Scientist: The target is AlpA, a putative DNA-binding transcriptional regulator from Nocardiopsaceae: MNSATVPRVLDSGQEHTVPQPRHMQSLWSVQDAAAFLGLPVKTPYQWRYLETGPPSHRIGRHIRYDPAEVHSWVLQQP

The starting design is an antibody Fv: VH: QVQLKESGPGLVAPSQSLSITCTVSGLSLSDDEMNWVRQPPGKGLEWLGMIFSDGITLYNSTLKSRLSISKDNSKSQIFLKMNSLQTIDDARYYCVRLDEELDAFDYWGQGTLVTVSA VL: QAVVTQESALTTSPGETVTLTCRSSTGAVTNSNLANWVQEKPDHLFTGLIGATSNRLPGVPARFSGSLIGDKAALTITGAQTEDEAIYFCALWLSRQFVFGGGTKLTVL

Co-folded model of the target and the binder:
């Protein structure tokens, strides 16, 4: 009877938190990713064929980017 | 309405060069990826190469030493040049659009037949 | 050089479900291989059907669907019609180029 509530236990030894589902960040469009990186919109479209760029995800007819994956990819660039 | 029309020489002598023009209407070449594909008589399709909206090109690795793809955005034309033709290059040559959002070959020209003979 | 393999011929009947497959010599086909399906009818009439494994192009009948089945790309025609008699090519993006399969001649009797 407690599925609707994330209990927070305040006993002395530790704070028991039920892990919450990770916040689902809004995925970026190709336009959003290009704008963030300061690149032309065509560049993220080309990455699949040039086999470069951050990981992308196809949702229906659209290519999307996870902002965290884009940020991680940036940090790995020389 | 989108239309792609190839125009080529028909006959080419052995060891000569092939030049084919694809004229495009209903599209902006500054926004689209264009491909060349050929089909020898009675055989399947072979991808030759592509040109991106910004002019970068990729080629079939077994043919790339003989191929050049270029375009003129102001004339809505894409060009295929192929050197050192032999009878194995007999084929119908097509220009084809790749839709970058769908990753799909959506528009095909009617093709132009090229025969290599003396 | 990668080779893409398709059934050479398949026969089906109107109303039946038929599945065409597309295998790569380099390994299992994944969504990153951007599988395309294209139909050829006489005389040299080519029509795009599917891109990126499962994206049906506008105007393509809903009976055509694309998927991955096991390690192959697949085109499924659910409720085949006589006008579906054609040659079907797949193409896979492999090592910075598209590679076409040999084509499958589908007969609908």
């Amino acid at each position: 009877m407690n599925s609707a509530t994330v209990p927070r236990v305040l006993d002395s030894g530790q704070e028991h938190t039920v892990p919450q589902p990770r916040h689902m960040q809004s995925l970026w469009s190709v336009q959003d990713a290009a704008a963030f990186l300061g690149l032309p919109v065509k560049t993220p479209y080309q990455w699949r064929y040039l086999e470069t760029g951050p990981p992308s995800h196809r949702i229906g007819r659209h290519i999307r980017y996870d902002p965290a994956e884009v940020h991680s990819w940036v940090l790995q660039q020389p | 309405q989108v239309q792609l029309k190839e125009s080529g020489p028909g006959l080419v002598a052995p060891s000569q060069s092939l030049s084919i023009t694809c004229t495009v209407s209903g599209l902006s070449l500054s926004d689209d990826e264009m491909n060349w594909v050929r089909q020898p008589p009675g055989k399947g399709l072979e991808w030759l190469g592509m040109i991106f909206s910004d002019g970068i090109t990729l080629y079939n690795s077994t043919l790339k030493s003989r191929l050049s793809i270029s375009k003129d955005n102001s004339k809505s034309q894409i060009f295929l040049k192929m050197n050192s033709l032999q009878t194995i290059d007999d084929a119908r040559y097509y220009c084809v659009r790749l839709d970058e959002e769908l990753d799909a070959f959506d528009y095909w020209g009617q093709g132009t037949l090229v025969t290599v003979s003396a | 050089q990668a080779v893409v393999t398709q059934e050479s011929a398949l026969t089906t009947s109107p109303g039946e479900t038929v599945t065409l497959t597309c295998r790569s010599s380099t390994g299992a086909v994944t969504n990153s291989n951007l599988a395309n399906w294209v139909q050829e009818k006489p005389d040299h009439l080519f029509t795009g059907l599917i891109g990126a494994t499962s994206n049906r192009l506008p105007g393509v009948p809903a009976r055509f669907s694309g998927s991955l089945i096991g390690d192959k790309a697949a085109l499924t025609i659910t409720g085949a019609q006589t006008e579906d008699e054609a040659i079907y090519f797949c193409a896979l993006w492999l090592s910075r180029q598209f590679v076409f399969g040999g084509g499958t001649k589908l007969t609908v009797l």

How does it sit?

Colleague: All structures and binding effects here are computed, not measured. Numbering runs sequentially along each chain, and residues without a chain label are the target's. Helical Y49 is surrounded by heavy-chain F52, L58 and L98 and light-chain L34, W93 and F98. Heavy-chain D103 forms salt bridges with R48 and R58, while the light chain reaches loop residues E51 and R61.

Scientist: Is predicted binding worse or better with heavy-chain F52L/L98T?

Colleague: Far worse. The starting CDR-H2 phenylalanine covers Q46, Y49 and L50, and the CDR-H3 leucine touches Y49. Both shrink, perhaps loosening that packing, but the candidate has no reliable pose to inspect.

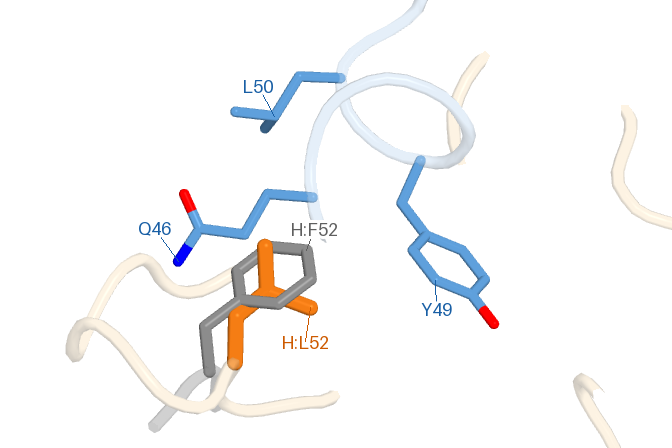
Heavy-chain F52L overlaid on the parent's pose near Q46, Y49 and L50, with the old side chain gray, the new orange and the target blue. Dashes in these pictures mark polar contacts in a single prediction; the text goes by what most predictions agree on, which may be fewer bonds.

Scientist: Is heavy-chain D54F with light-chain F98Y likely to make the binder stickier?

Colleague: No, likely much less sticky. Phenylalanine cannot make the aspartate's hydrogen bond to Q46, and tyrosine adds a hydroxyl beside Y49. Either could be responsible, and the pose is uncertain.

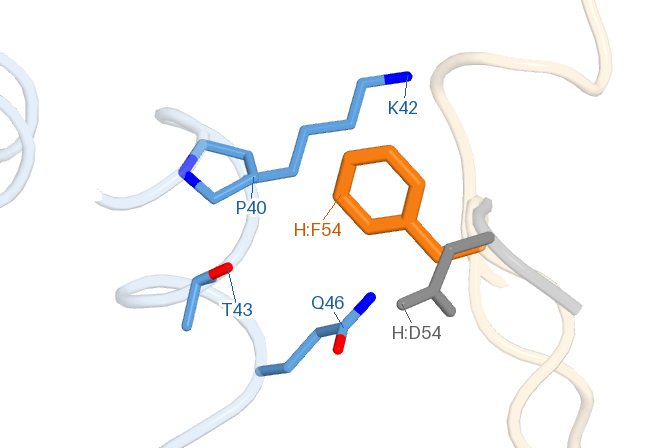
Heavy-chain D54F near K42, T43 and Q46.

Scientist: Does heavy-chain D32N/T57K with light-chain R56D/R96K weaken binding?

Colleague: No, it is predicted to strengthen it, so this becomes the parent. Light-chain D56 keeps a backbone hydrogen bond to R61 and adds a salt bridge, plausibly replacing repulsion with attraction. Light-chain K96 holds E51 but loses the bond to L50's backbone. Neither heavy-chain site touches the target steadily, though heavy-chain E33 now pairs with K42. No edit can take sole credit.

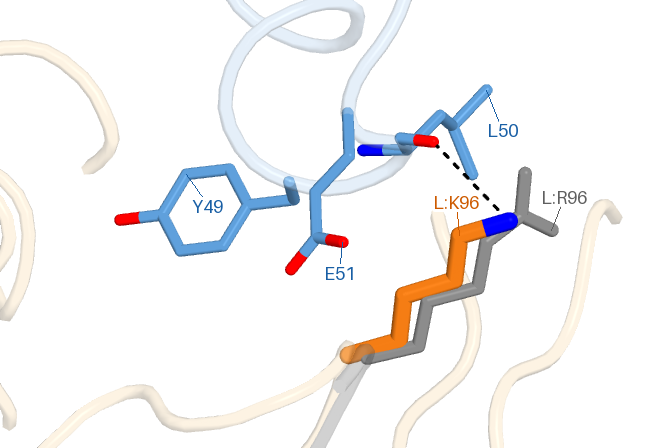
Light-chain R96K near Y49, L50 and E51.

Scientist: Does light-chain K96N make modelled binding worse or better?

Colleague: Far worse, with no dependable pose. The CDR-L3 lysine lies against acidic E51 and bonds to it through the backbone. Asparagine presumably lacks the necessary reach or positive charge.

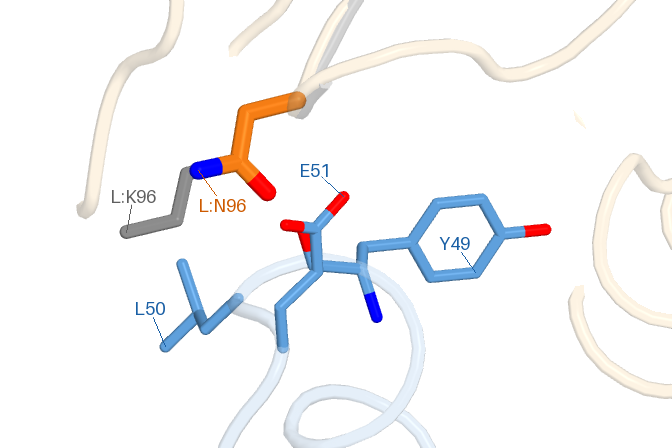
Light-chain K96N overlaid on the parent's pose near L50 and E51.

Scientist: Should heavy-chain E101A/D103E make it stickier?

Colleague: No, likely less sticky. In CDR-H3, alanine only grazes Y45, losing hydrogen bonds to Y45 and R58. The longer acid keeps both arginine salt bridges but drops the hydrogen bond to Y49. Either loss could matter.

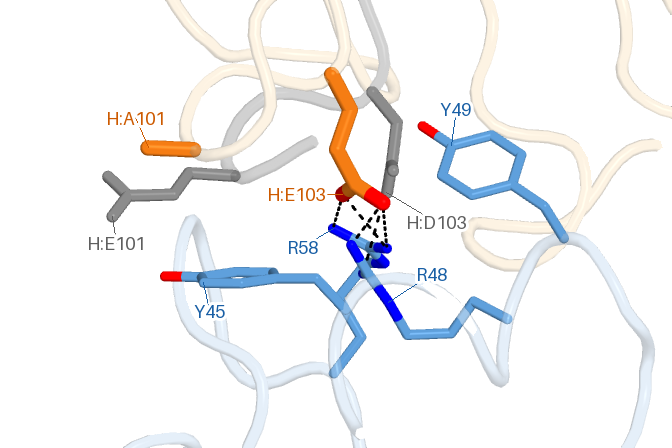
Heavy-chain E101A/D103E near Y45, R48, Y49 and R58.

Scientist: Does heavy-chain F52Q weaken binding?

Colleague: Yes, severely in the prediction, and the pose becomes unreliable. This lone edit suggests that Q46, Y49 and L50 need a broad nonpolar surface that flexible, polar glutamine cannot supply.

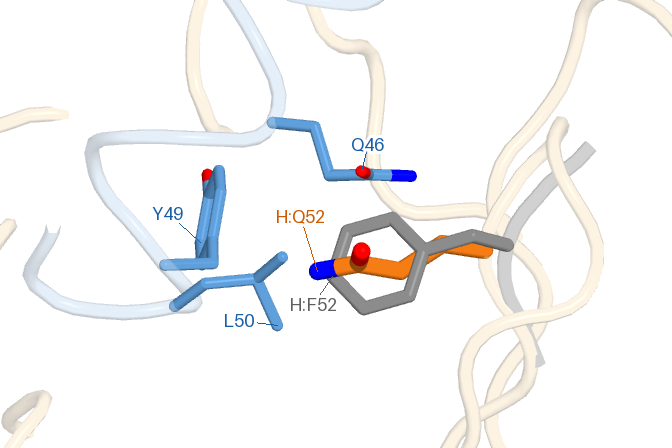
Heavy-chain F52Q overlaid on the parent's pose near Q46, Y49 and L50.

Scientist: Is computed binding worse or better with heavy-chain E100Q?

Colleague: Better, and it is carried forward. The parent's salt bridge to K42 becomes a hydrogen bond, while Y45 packing and the backbone bond to R48 persist. That hardly explains the gain, though a neutral group may be easier to bury here.

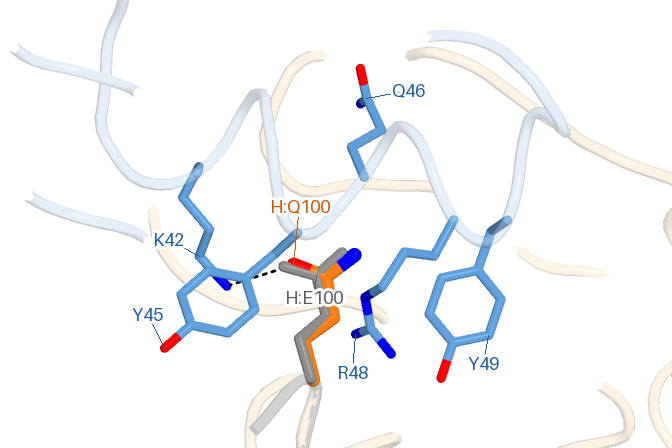
Heavy-chain E100Q near K42, Y45 and R48.

Scientist: Is heavy-chain E33V/Q100W with light-chain N55Q likely to be stickier?

Colleague: Yes, likely stickier, making it the parent. Tryptophan spreads across K42, Y45, Q46 and Y49, as suits a large ring on an aromatic helix face. Valine gives up the K42 salt bridge. In CDR-L2, glutamine extends contact from R61 to R58 and G60, bonding to the backbone of G60 and R61. Their separate contributions are unknown.

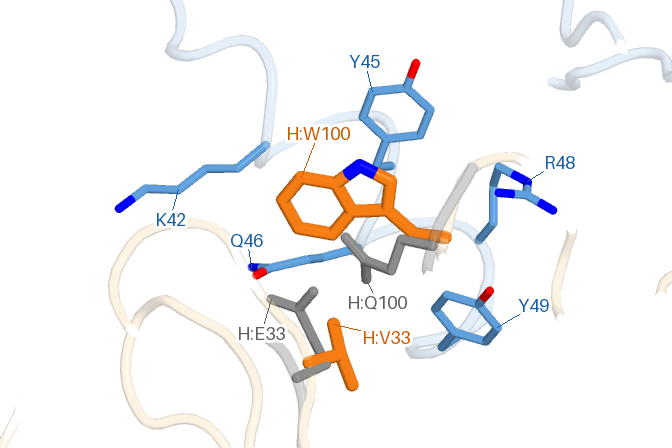
Heavy-chain E33V/Q100W near K42, Y45, Q46 and Y49.

Scientist: Does heavy-chain E101Y weaken binding?

Colleague: Yes, predicted binding falls sharply. Tyrosine still touches Y45 and gains a bond to R61's backbone, but the hydrogen bond to Y45 disappears and heavy-chain W100 loses Y49. As with alanine, the missing carboxylate may matter near these arginines.

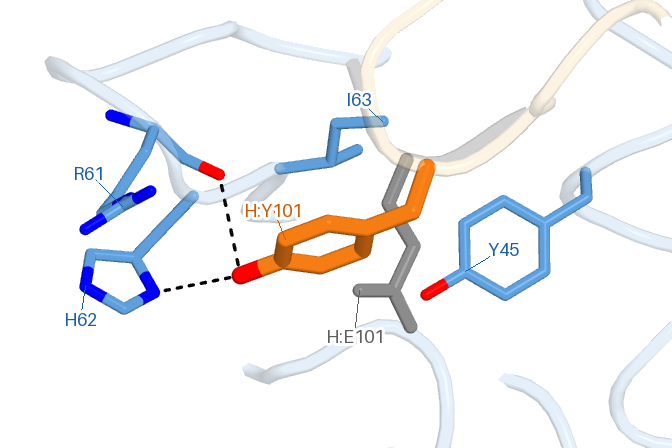
Heavy-chain E101Y near Y45, R61 and I63.

Scientist: Is predicted binding worse or better with heavy-chain L58W?

Colleague: Far worse. The CDR-H2 leucine rests against L50, whereas tryptophan finds no lasting contact. Heavy-chain W100 also loses Y49, and light-chain K96 its bond to E51, suggesting that the bulk disturbs the wider fit.

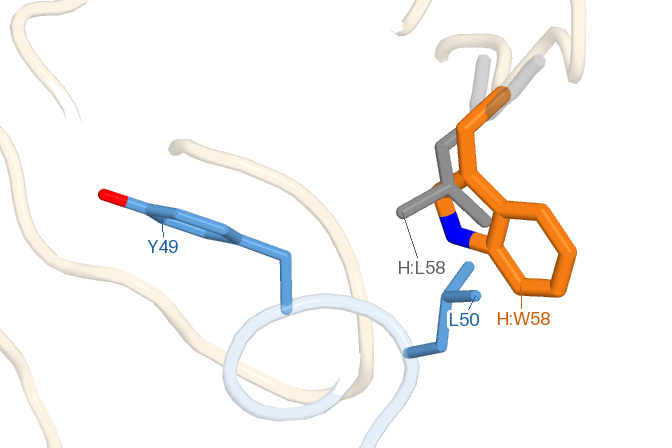
Heavy-chain L58W near Y49 and L50.

Scientist: Would heavy-chain F52L/L98I/W100E be stickier?

Colleague: No, likely less sticky. Leucine retains the phenylalanine's partners, but isoleucine only brushes Y49, and glutamate packs against just Y45. Thinner coverage of the helix is a plausible cause.

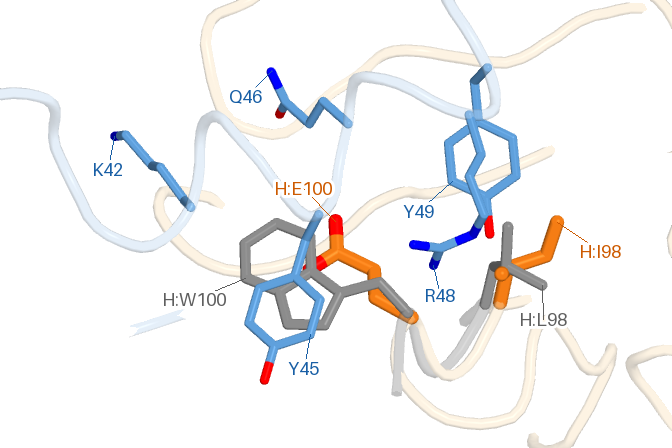
Heavy-chain L98I/W100E near K42, Y45, Q46 and Y49.

Scientist: Does heavy-chain S30A weaken binding?

Colleague: No, modelled binding looks unaffected, and the parent stays. Both small side chains scarcely reach K42 from CDR-H1, so the hydroxyl seems dispensable.

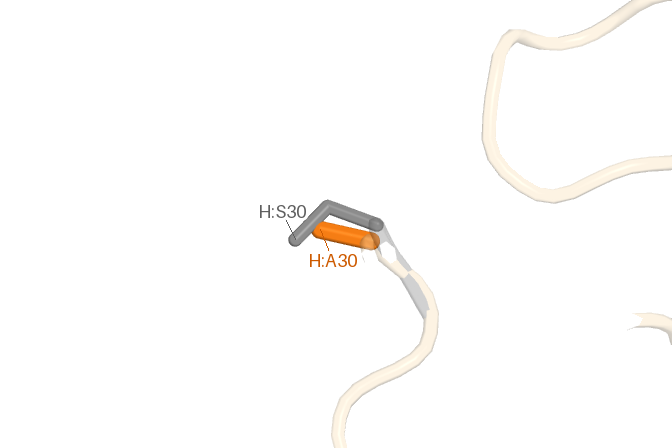
Heavy-chain S30A, with no target residue close enough to draw.

Scientist: Is computed binding worse or better with heavy-chain S30W/L98W and light-chain K96Y?

Colleague: Far worse, without a trustworthy pose. Tryptophan may crowd Y49 where leucine fits, and tyrosine removes the positive charge beside E51. The rim tryptophan's role is unclear.

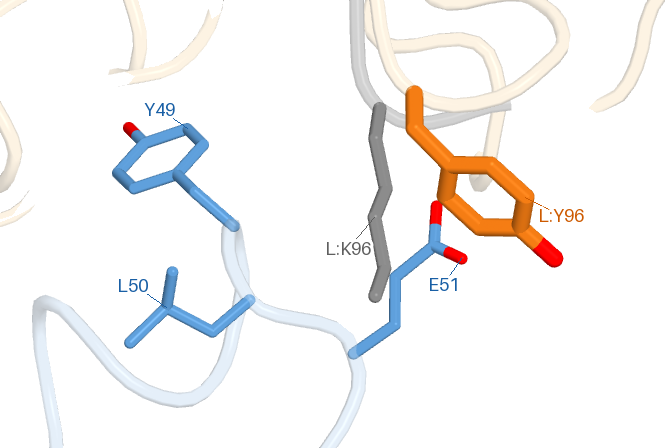
Light-chain K96Y overlaid on the parent's pose near L50 and E51.

Scientist: Is heavy-chain S30Q with light-chain Q55L likely to make it stickier?

Colleague: Yes, likely stickier, so both edits are kept. Heavy-chain Q30 gains a backbone hydrogen bond to K42, and heavy-chain V33 settles against Q46. Light-chain L55 surrenders glutamine's hydrogen bonds but still lies against R58 and R61, whose carbon stems may suit leucine. Neither edit is tested alone.

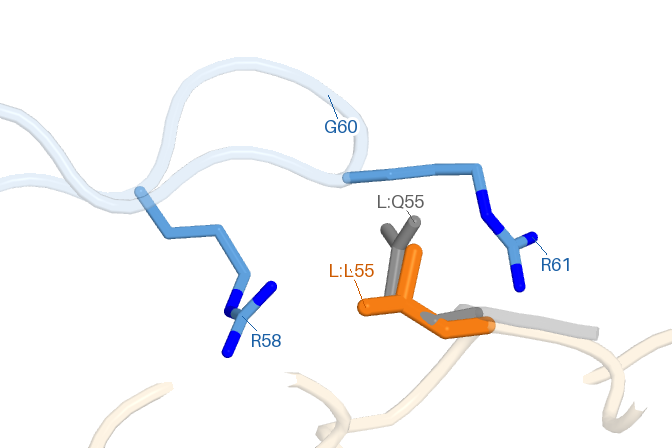
Light-chain Q55L near R58, G60 and R61.

Scientist: Does heavy-chain D31G/F52G/L102F with light-chain L55I weaken binding?

Colleague: Yes, greatly by prediction, and the pose is unresolved. Glycine removes the ring covering Q46, Y49 and L50, a likely cause. The other heavy-chain sites make only glancing contact in the parent, while isoleucine reshapes the side chain against R58 and R61.

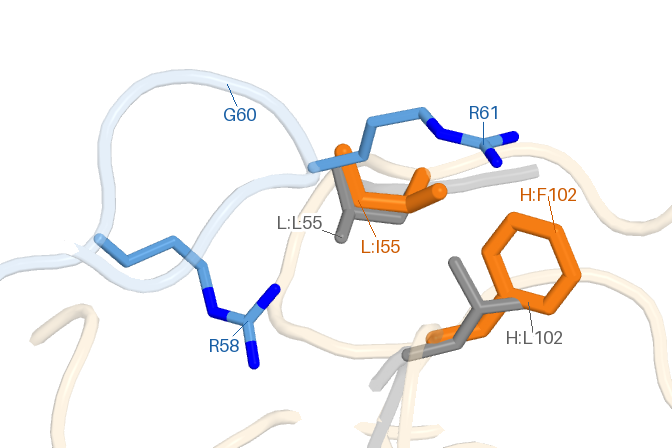
Light-chain L55I and heavy-chain L102F near R58, G60 and R61.

Scientist: Is predicted binding worse or better with heavy-chain F52G/E101L/D103S and light-chain D56V?

Colleague: Far worse, with no credible pose. The same ring goes, along with three acids facing Y45, R48, R58 and R61. Lost packing and lost charge pairing could both contribute.

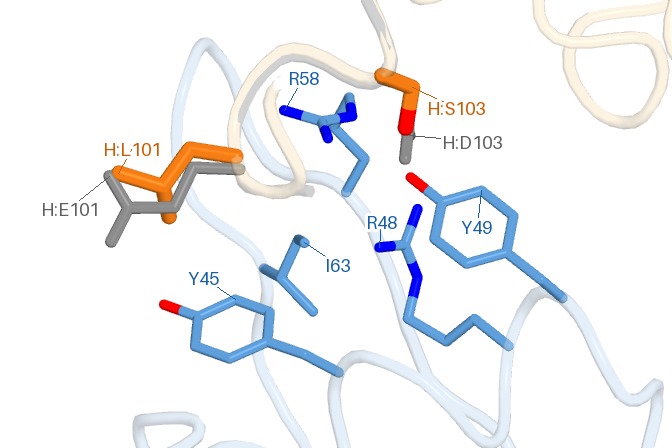
Heavy-chain E101L/D103S overlaid on the parent's pose near Y45, R48, Y49 and R58.

Scientist: Which design comes out best overall?

Colleague: It carries heavy-chain S30Q/D32N/E33V/T57K/E100W and light-chain N55L/R56D/R96K, with far better predicted binding than the start and a confidently modelled interface: VH: QVQLKESGPGLVAPSQSLSITCTVSGLSLQDNVMNWVRQPPGKGLEWLGMIFSDGIKLYNSTLKSRLSISKDNSKSQIFLKMNSLQTIDDARYYCVRLDWELDAFDYWGQGTLVTVSA VL: QAVVTQESALTTSPGETVTLTCRSSTGAVTNSNLANWVQEKPDHLFTGLIGATSLDLPGVPARFSGSLIGDKAALTITGAQTEDEAIYFCALWLSKQFVFGGGTKLTVL

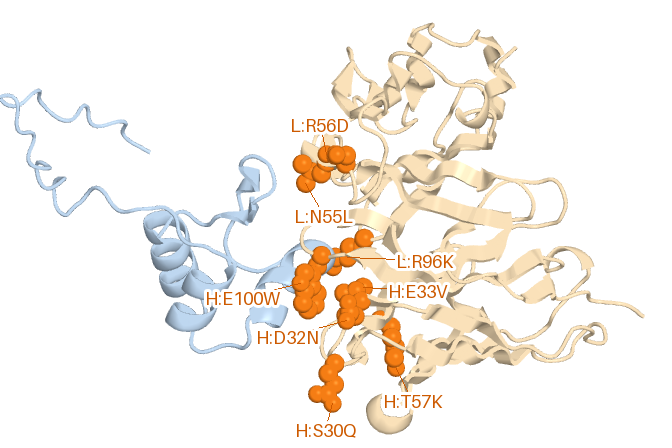
The final complex, target pale blue and binder pale orange, with side chains that differ from the start as orange spheres.

Scientist: What does this target want from a binder?

Colleague: The predictions favor aromatic cover for the helix from K42 to L50, supplied by heavy-chain F52 and W100, with modest leucines at heavy-chain 58 and 98. They favor acids at heavy-chain 101 and 103, facing Y45, R48 and R58, and a long, positive side chain at light-chain 96 beside E51. Light-chain L55 and D56 appear to suit the region around R61, though that evidence comes from combined edits. They disfavor a small or polar residue at heavy-chain 52, a bulky ring at heavy-chain 58 or 101, and a short neutral residue at light-chain 96.